Shaping an antibody against a Neisseria isomerase

How can an antibody grip a helical surface where charged and polar side chains, which are costly to strip of water, mingle with small hydrophobic patches? That is the problem posed by this site on 5-carboxymethyl-2-hydroxymuconate isomerase from Neisseria. Every structure and binding effect described here is predicted by computer, and none is measured.

Target sequence: MPHLTVEYGGVEMPQEALPELHQTLLNSGLFEEYDLKIRLCRYEQADYLVGGSKQAFAHLTLRLLEGRSESAQAELSRALAETVQKLTAQAPSIQISVDLCDMVRATYTKTHR

Starting antibody Fv: VH: EVKLLESGPGLVQPSQTLSLTCTVSGFSLSGAVYSWVRQPPGKGLEWIAAIFLLGGKKYNSALKSRLSINRDTSKSQVFLKMNSLQTEDTAIYFCTRQDVGTYETYWGPGTMVTVSS VL: DIQMTQSPPSLSASLGDKVTITCQASQDVYKFVAWYQQKPGKAPRQLIRYTSDLNLGTPSRFSGSGSGRDFSFSISNVASEDIASYYCLQYYKIITFGAGTKLEIK

The two are predicted to dock like this:
């Protein structure tokens, strides 16, 4: 039940950002489309520092249920980073990072109407 | 440089199981989605199955109960099995490789499968 | 499943013409559309990916455009080697082909 959050500042995300990230997750083959949840969280210049300055950044956190191998997670993190590099190609300088976090199955609850 | 080559039985009888192999050369299986696509004589293209970057599988819903896709990364091969063959399964079967970063897609030459008694 | 409605099913053109083929998706596929050329007895060849990106080796007289649900593929200055069937394909959700367009030279 993956949750992808993209926190970013100092760069604009193109209209294609969400569908490209969606495709990156789908092309991994690890998830059902219905379960994908993706959101962008922009920070204003006043609300962040990178290296003590306003250098552009994008940090991706993918929370997923435990049980994936370390090699599968490493490959997915690289694919997500590559997608963000493409989406931010207009920025002259940007720091991009991706972190995959296991969610404990016993304490993860999903409901819907 | 990337080359795909399908191999299969050619002629099979109804009710038998089709086994196809796609051999990939030039690169490893990593970084791509592999699909099987078929084309009945004189007709259009129909996607059948895919195996994704990390081993997940998707099937054409109309054929799903008869299909199995697998891979062997050590041999750089992708396999398709189709059970309970019928004459309408007669087609050229193609293997494809789509790069996940660029979406550039390569096709093999295809292998003809004829289902006839 | 996403349906790709491709038109026309066939085209007849003179050498040097500009021809246009369209595809309409049953739901939003953003820019995840490719165009394929298939010559008789050959495997399909991808000409264009991501709506408008020409593959290496695709002549510049081929072009693609669109987004969302509506997509176009054009050949300017049609040549005899362009006799083929052309297919659109969406790859946003699984993979679905259009029914194809047969191009003939009159």
């Amino acid at each position: 039940m993956p949750h992808l959050t993209v926190e970013y500042g100092g760069v604009e995300m193109p209209q294609e950002a969400l569908p490209e990230l969606h495709q990156t997750l789908l092309n991994s083959g690890l998830f059902e489309e219905y379960d994908l949840k993706i959101r962008l969280c922009r920070y204003e210049q006043a609300d962040y520092l990178v290296g003590g300055s306003k250098q552009a950044f994008a940090h991706l956190t993918l929370r997923l249920l435990e049980g994936r191998s370390e090699s599968a997670q490493a490959e997915l993190s690289r694919a997500l980073a590559e997608t963000v590099q493409k989406l931010t190609a207009q920025a002259p300088s940007i720091q991009i990072s991706v972190d995959l976090c296991d969610m404990v199955r016993a304490t993860y609850t999903k409901t819907h109407r | 440089e990337v080359k795909l080559l399908e191999s299969g039985p050619g002629l099979v009888q109804p009710s038998q199981t089709l086994s196809l192999t796609c051999t990939v050369s030039g690169f490893s299986l990593s970084g791509a989605v592999y699909s099987w696509v078929r084309q009945p004589p004189g007709k259009g293209l129909e996607w059948i199955a895919a195996i994704f970057l990390l081993g997940g599988k998707k099937y054409n819903s109309a054929l799903k109960s008869r299909l199995s896709i697998n891979r062997d990364t050590s041999k750089s091969q992708v396999f398709l099995k189709m059970n309970s063959l019928q004459t309408e399964d007669t087609a050229i079967y193609f293997c494809t490789r789509q790069d996940v970063g660029t979406y550039e897609t390569y096709w093999g030459p295809g292998t003809m499968v004829t289902v006839s008694s | 499943d996403i349906q790709m409605t491709q038109s026309p099913p066939s085209l007849s053109a003179s050498l040097g013409d500009k021809v246009t083929i369209t595809c309409q998706a049953s739901q939003d596929v953003y820019k995840f559309v490719a165009w394929y050329q298939q010559k008789p007895g050959k495997a399909p060849r991808q000409l264009i990916r991501y709506t408008s990106d020409l593959n290496l080796g695709t002549p510049s007289r081929f072009s693609g455009s669109g987004s969302g649900r509506d997509f176009s593929f054009s050949i300017s200055n049609v040549a005899s080697e362009d006799i083929a069937s052309y297919y659109c394909l969406q790859y946003y959700k699984i993979i679905t082909f259009g029914a194809g367009t047969k191009l003939e030279i009159k």

Binder residues are marked HC (heavy chain) or LC (light chain), and unmarked residues belong to the target. Numbering is sequential along each chain. Each variant is built on and compared with the incumbent, the best design so far, beginning with the starting Fv.

1. What does HC A32S + F52L + L53E do? HC Ala32 has no steady target contact, while in CDR-H2, HC Phe52 rests against Asn27 and Gly29. HC Leu53 touches Ser28 and Glu75 and makes a backbone hydrogen bond with Asn27. Result: The variant ranks far lower, with no reliable bound structure. A carboxylate near Glu75 may be repelled, and leucine offers less flat surface than phenylalanine, but these effects cannot be separated.

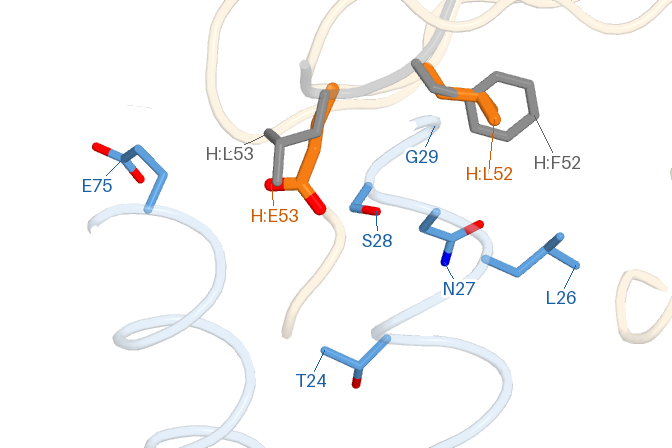
HC L53E and F52L near target Asn27, Ser28, Gly29 and Glu75, with old side chains gray, new ones orange and target residues blue. Throughout, dashed lines are the polar contacts of just the one model drawn; the discussion ignores those that don't recur across predictions.

2. How does HC G31L fare in CDR-H1, where the glycine only grazes Glu75? Result: Computed binding goes down. The leucine still just brushes Glu75, so it seems to add hydrophobic bulk without finding a partner, perhaps at a cost in loop flexibility.

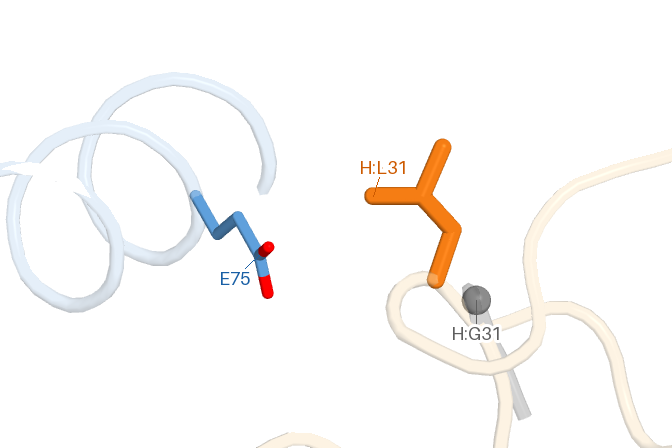
HC G31L beside target Glu75.

3. What follows from HC L53I with LC F32V + Y91Q? HC Leu53 meets Asn27, Ser28 and Glu75. LC Phe32, in CDR-L1, lies across Pro19, Glu20 and Gln23, and LC Tyr91, in CDR-L3, skims Gln23. Result: This combination is expected to reduce affinity greatly, and its placement on the target is uncertain. Losing two aromatic rings may hollow out the light chain's binding face, though no mutation is isolated.

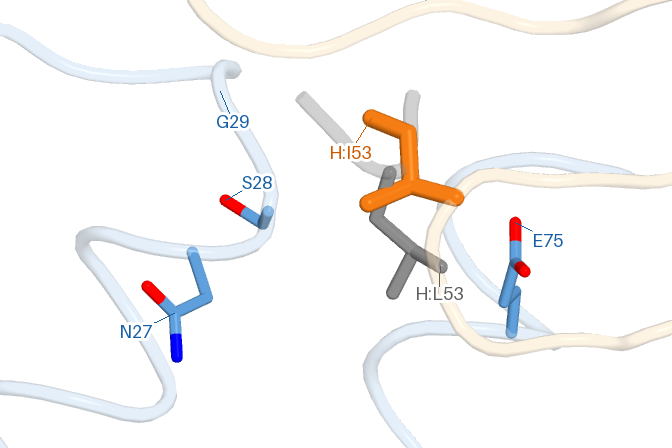
HC L53I with target Asn27, Ser28, Gly29 and Glu75.

4. What about HC L53I + V100P with LC I95T? HC Leu53 again starts beside Asn27, Ser28 and Glu75. HC Val100, in CDR-H3, touches Asn27, and LC Ile95, in CDR-L3, has no lasting target contact. Result: The variant ranks higher and becomes the incumbent, carrying all three mutations forward. HC Ile53 keeps the backbone bond and now leans on Asn27 instead of Ser28 and Glu75. Neither HC Pro100 nor LC Thr95 touches the target steadily. Proline may stiffen its loop in a useful shape, but the credit belongs to the set.

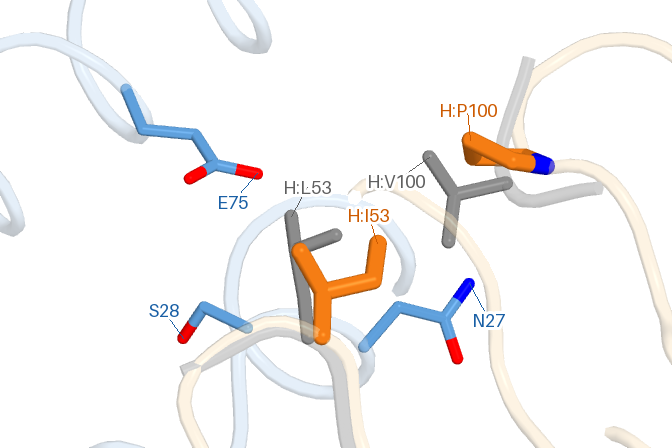
HC L53I and V100P around target Asn27, Ser28 and Glu75.

5. How does the incumbent respond to HC G101K + Y103I with LC Y91N? In CDR-H3, the HC Gly101 backbone hydrogen-bonds to Lys86, and HC Tyr103 contacts and hydrogen-bonds to Glu20. The LC Tyr91 backbone now bonds to Gln23. Result: Computed binding falls steeply, and no dependable complex emerges. Isoleucine cannot replace tyrosine's hydroxyl, and the new lysine could repel Lys86; either might contribute.

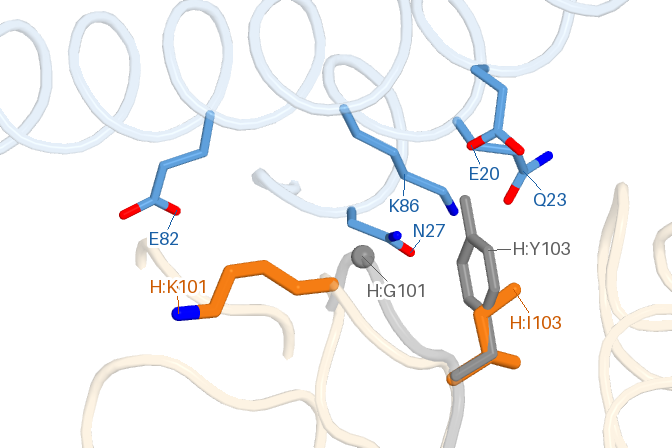
HC Y103I and G101K with target Glu20, Gln23, Asn27, Glu82 and Lys86.

6. What happens with HC F52G + I53L and LC F32R? HC Phe52 covers Asn27 and Gly29, HC Ile53 holds Asn27, and LC Phe32 spans Pro19, Glu20 and Gln23. Result: The variant ranks much lower, its binding mode unresolved. HC Leu53 was workable in the starting design, so suspicion falls mainly on the loss of a ring from each chain.

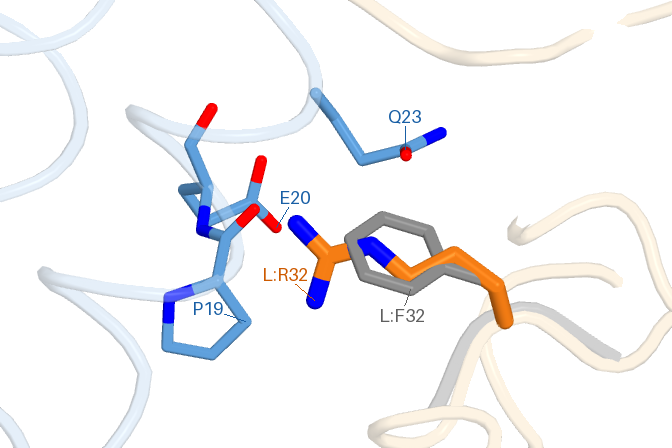
LC F32R laid onto the earlier design's pose, beside target Pro19, Glu20 and Gln23.

7. What is the effect of LC F32I alone, replacing the ring against Pro19, Glu20 and Gln23? Result: Computed binding drops sharply, with no trustworthy docked structure. Isoleucine is hydrophobic too, so the position probably needs something more, such as the broad face an aromatic ring presents to proline.

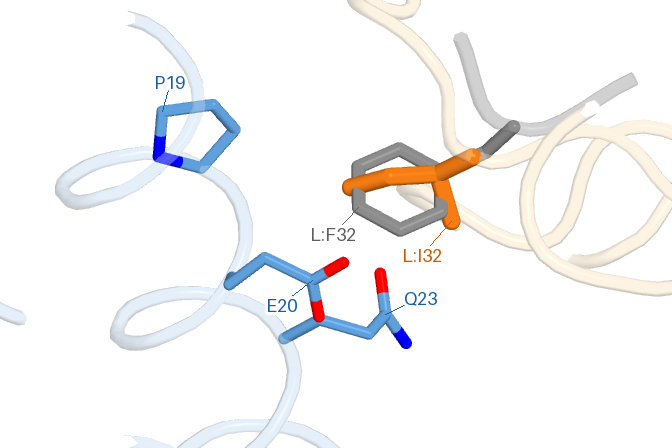
LC F32I with target Pro19, Glu20 and Gln23.

8. How does LC F32L do at that same patch of Pro19, Glu20 and Gln23, given that leucine branches farther from the backbone? Result: It too is expected to reduce affinity severely, and the model cannot settle its position. Both isomers fall short, which suggests that the ring's size and flatness matter more than where a substitute branches.

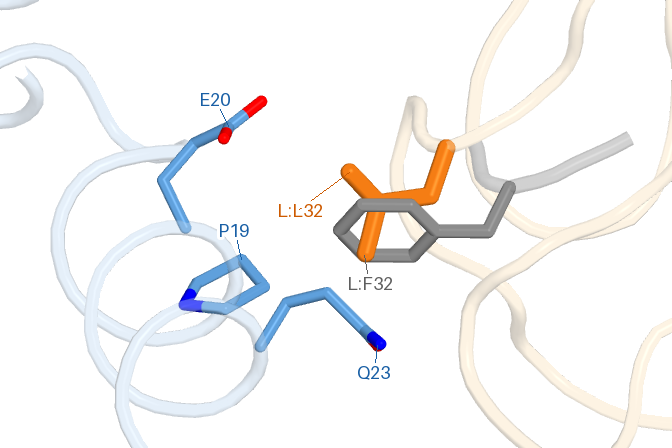
LC F32L against target Pro19, Glu20 and Gln23.

9. What does HC V33S bring to CDR-H1, where the valine sits against Asn27? Result: The variant ranks far below the incumbent. The serine makes no steady target contact, although LC Tyr92 picks up one with Pro19. Valine's methyl groups probably fill space beside Asn27 that a small polar side chain leaves open.

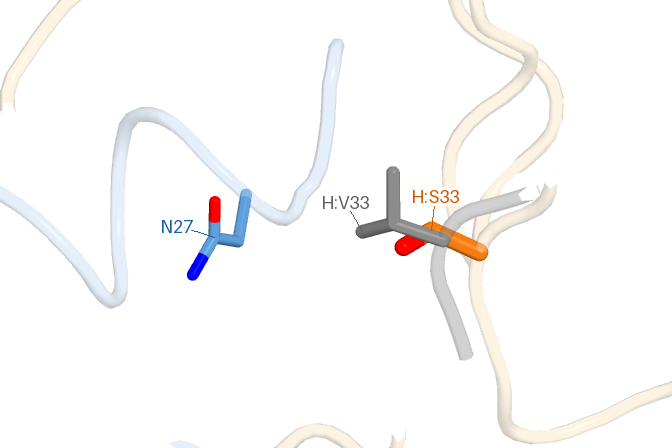
HC V33S next to target Asn27.

10. How does HC I53H + L54V with LC F32L perform? HC Ile53 engages Asn27. HC Leu54 makes a backbone bond with Ser28 and nestles among Ser28, Leu30, Ala72 and Glu75, while LC Phe32 covers Pro19, Glu20 and Gln23. Result: Computed binding goes down heavily, leaving no credible bound arrangement. LC F32L does that alone, so little can be learned about the heavy-chain mutations.

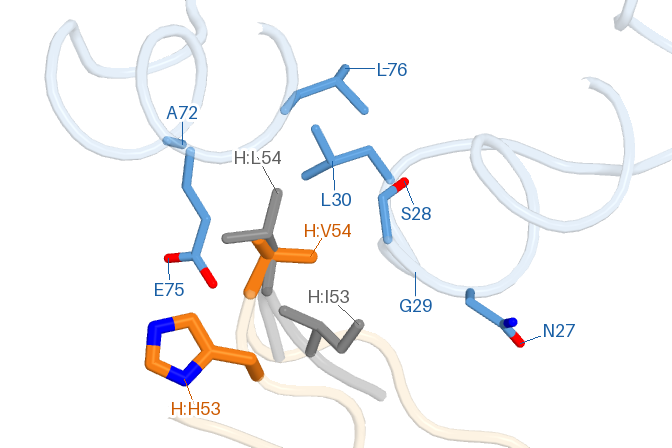
HC L54V and I53H laid onto the earlier design's pose, near target Asn27, Ser28, Leu30, Ala72 and Glu75.

11. What comes of LC K93N in CDR-L3, where the lysine lies against Glu33 and forms a salt bridge with it? Result: Computed binding is about unchanged, and the incumbent keeps its lysine. LC Asn93 hydrogen-bonds to Glu33, as does LC Tyr92, which loses its packing against Gln23. Neutral hydrogen bonds apparently can stand in for this ion pair.

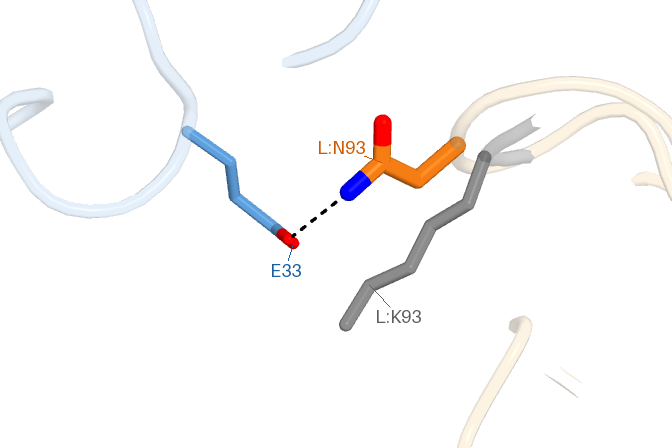
LC K93N facing target Glu33.

12. Where does HC V33A + F52V with LC Y92R land? HC Val33 and HC Phe52 both touch Asn27, and the latter also meets Gly29. LC Tyr92 rests along His22 and Gln23 and hydrogen-bonds to His22. Result: It ranks far lower, without a convincing complex. Shrinking both side chains at Asn27 probably leaves a gap, though the lost tyrosine could matter as much.

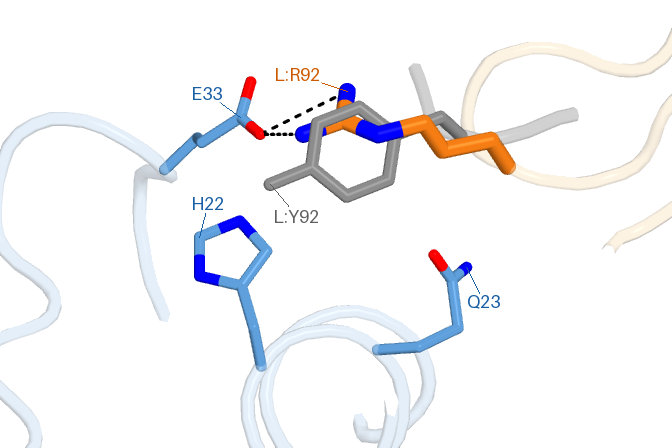
LC Y92R among target His22, Gln23 and Glu33.

13. What does HC G56V do in CDR-H2, where the glycine makes only a glancing contact with Gly29? Result: This mutation is expected to reduce affinity markedly, and no bound structure is well supported. So faint a contact does not explain the loss. The turn may need backbone angles that suit glycine, or lack room for valine.

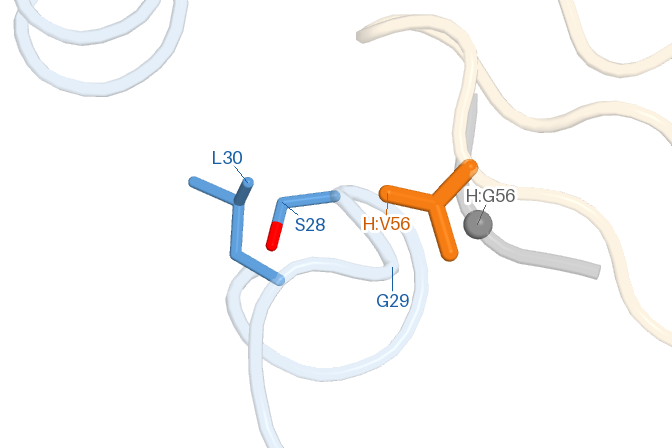
HC G56V near target Ser28, Gly29 and Leu30.

14. And HC G101I in CDR-H3, where the glycine's backbone hydrogen-bonds to Lys86? Result: Computed binding goes up, and this variant becomes the incumbent. HC Ile101 preserves the bond and adds side-chain contact with Glu82 and Lys86. Both charged residues have nonpolar stems, which isoleucine can plausibly cover while their tips stay in water.

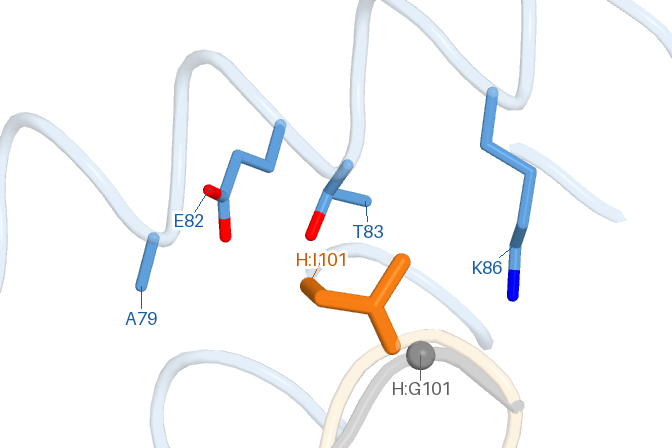
HC G101I with target Ala79, Glu82, Thr83 and Lys86.

15. How does HC S30K with LC Y50K + Y91L compare? HC Ser30, in CDR-H1, brushes Glu75. LC Tyr50, in CDR-L2, lies against Glu20 and hydrogen-bonds to it, and the LC Tyr91 backbone bonds to Gln23. Result: The variant ranks much lower. LC Lys50 forms a salt bridge with Glu20, but HC Lys30 only grazes Glu75 and LC Leu91 scarcely reaches Gln23. HC Tyr103 leaves Glu20 to bond with Gln23 and Asn27, the HC Pro100 backbone bonds to Asn27, and LC Tyr92 loses its bond to His22. The new pairings seem not to repay the disturbed tyrosine network.

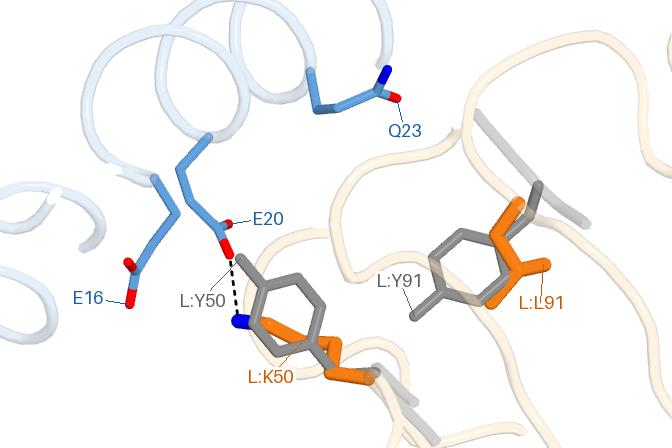
LC Y50K and Y91L near target Glu16, Glu20 and Gln23.

16. What is the outcome of HC I53L + L54R with LC Y92R? HC Ile53 holds Asn27, HC Leu54 sits among Ser28, Leu30, Ala72 and Glu75, and LC Tyr92 lines His22 and Gln23. Result: Computed binding plunges, and the docking is left in doubt. Arginine may suit the partly hydrophobic Leu30 and Ala72 niche poorly despite nearby Glu75, but LC Y92R also appears in another low-ranking variant and could be responsible.

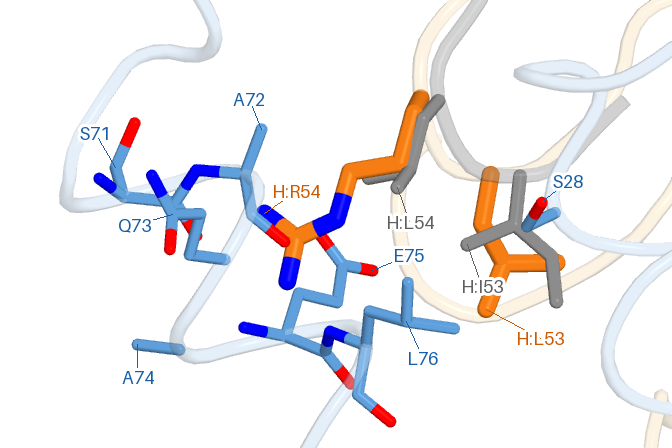
HC L54R and I53L laid onto the earlier design's pose, near target Ser28, Ala72, Glu75 and Leu76.

17. What does HC L54W with LC F32T + Y50H yield? HC Leu54 occupies the niche by Leu30 and Ala72, LC Phe32 spans Pro19, Glu20 and Gln23, and LC Tyr50 bonds to Glu20. Result: The set is expected to reduce affinity substantially, with no secure placement on the target. Losing the LC Phe32 ring is probably enough, so any crowding by tryptophan or cost of histidine remains conjecture.

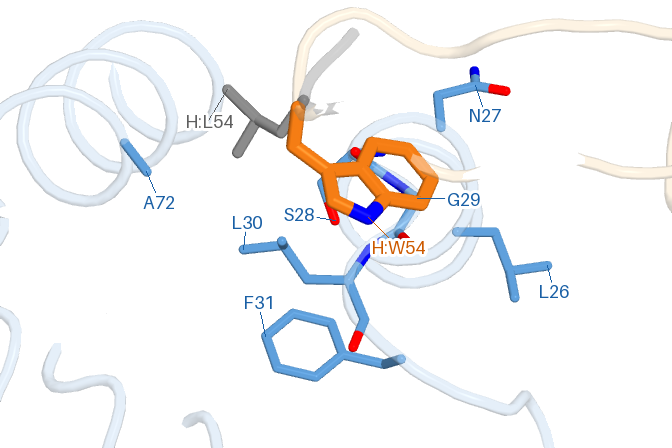
HC L54W laid onto the earlier design's pose, near target Ser28, Gly29, Leu30 and Ala72.

The best design overall is variant 14, which carries HC L53I + V100P + G101I and LC I95T. It ranks far higher than the starting Fv, and its predicted interface is moderately confident.

Final sequence: VH: EVKLLESGPGLVQPSQTLSLTCTVSGFSLSGAVYSWVRQPPGKGLEWIAAIFILGGKKYNSALKSRLSINRDTSKSQVFLKMNSLQTEDTAIYFCTRQDPITYETYWGPGTMVTVSS VL: DIQMTQSPPSLSASLGDKVTITCQASQDVYKFVAWYQQKPGKAPRQLIRYTSDLNLGTPSRFSGSGSGRDFSFSISNVASEDIASYYCLQYYKITTFGAGTKLEIK

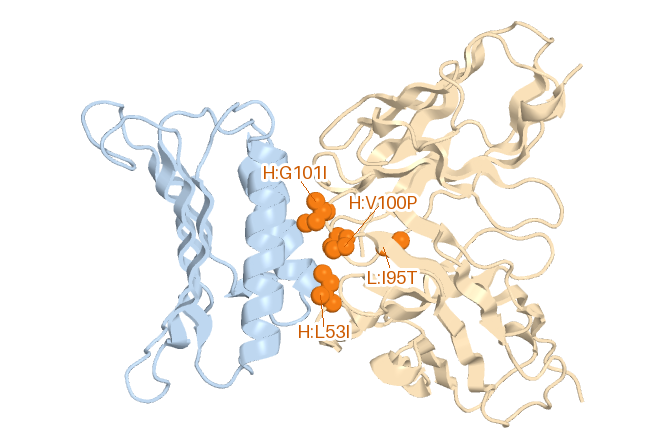
The whole final complex, with the target pale blue, the binder pale orange and side chains that differ from the start as orange spheres.

What, then, does this target want? The predictions favor broad, close-fitting side chains along its polar helix. The clearest case is the aromatic ring of LC Phe32 over Pro19, Glu20 and Gln23. They also favor keeping LC Tyr50 and HC Tyr103 at Glu20, LC Tyr91 at Gln23 and LC Tyr92 at His22, although these change only in combinations.

Around Asn27, the favored design places hydrophobic HC Val33, Phe52, Ile53 and Pro100, the last of which touches Asn27 in the final model. HC Ile53 and Leu54 anchor the backbone, with the leucine reaching toward Leu30 and Ala72. Of this group, only the valine is tested alone. HC Ile101 adds useful nonpolar contact at Glu82 and Lys86. HC Lys58 pairs with Glu32 but is untested, while either lysine or asparagine at LC position 93 suits Glu33.

The predictions argue against aliphatic replacements for LC Phe32, a small polar residue at HC position 33, and bulky substitutes for HC Gly31 or Gly56. They give no support to trading interface tyrosines for positive charges simply because glutamates lie nearby.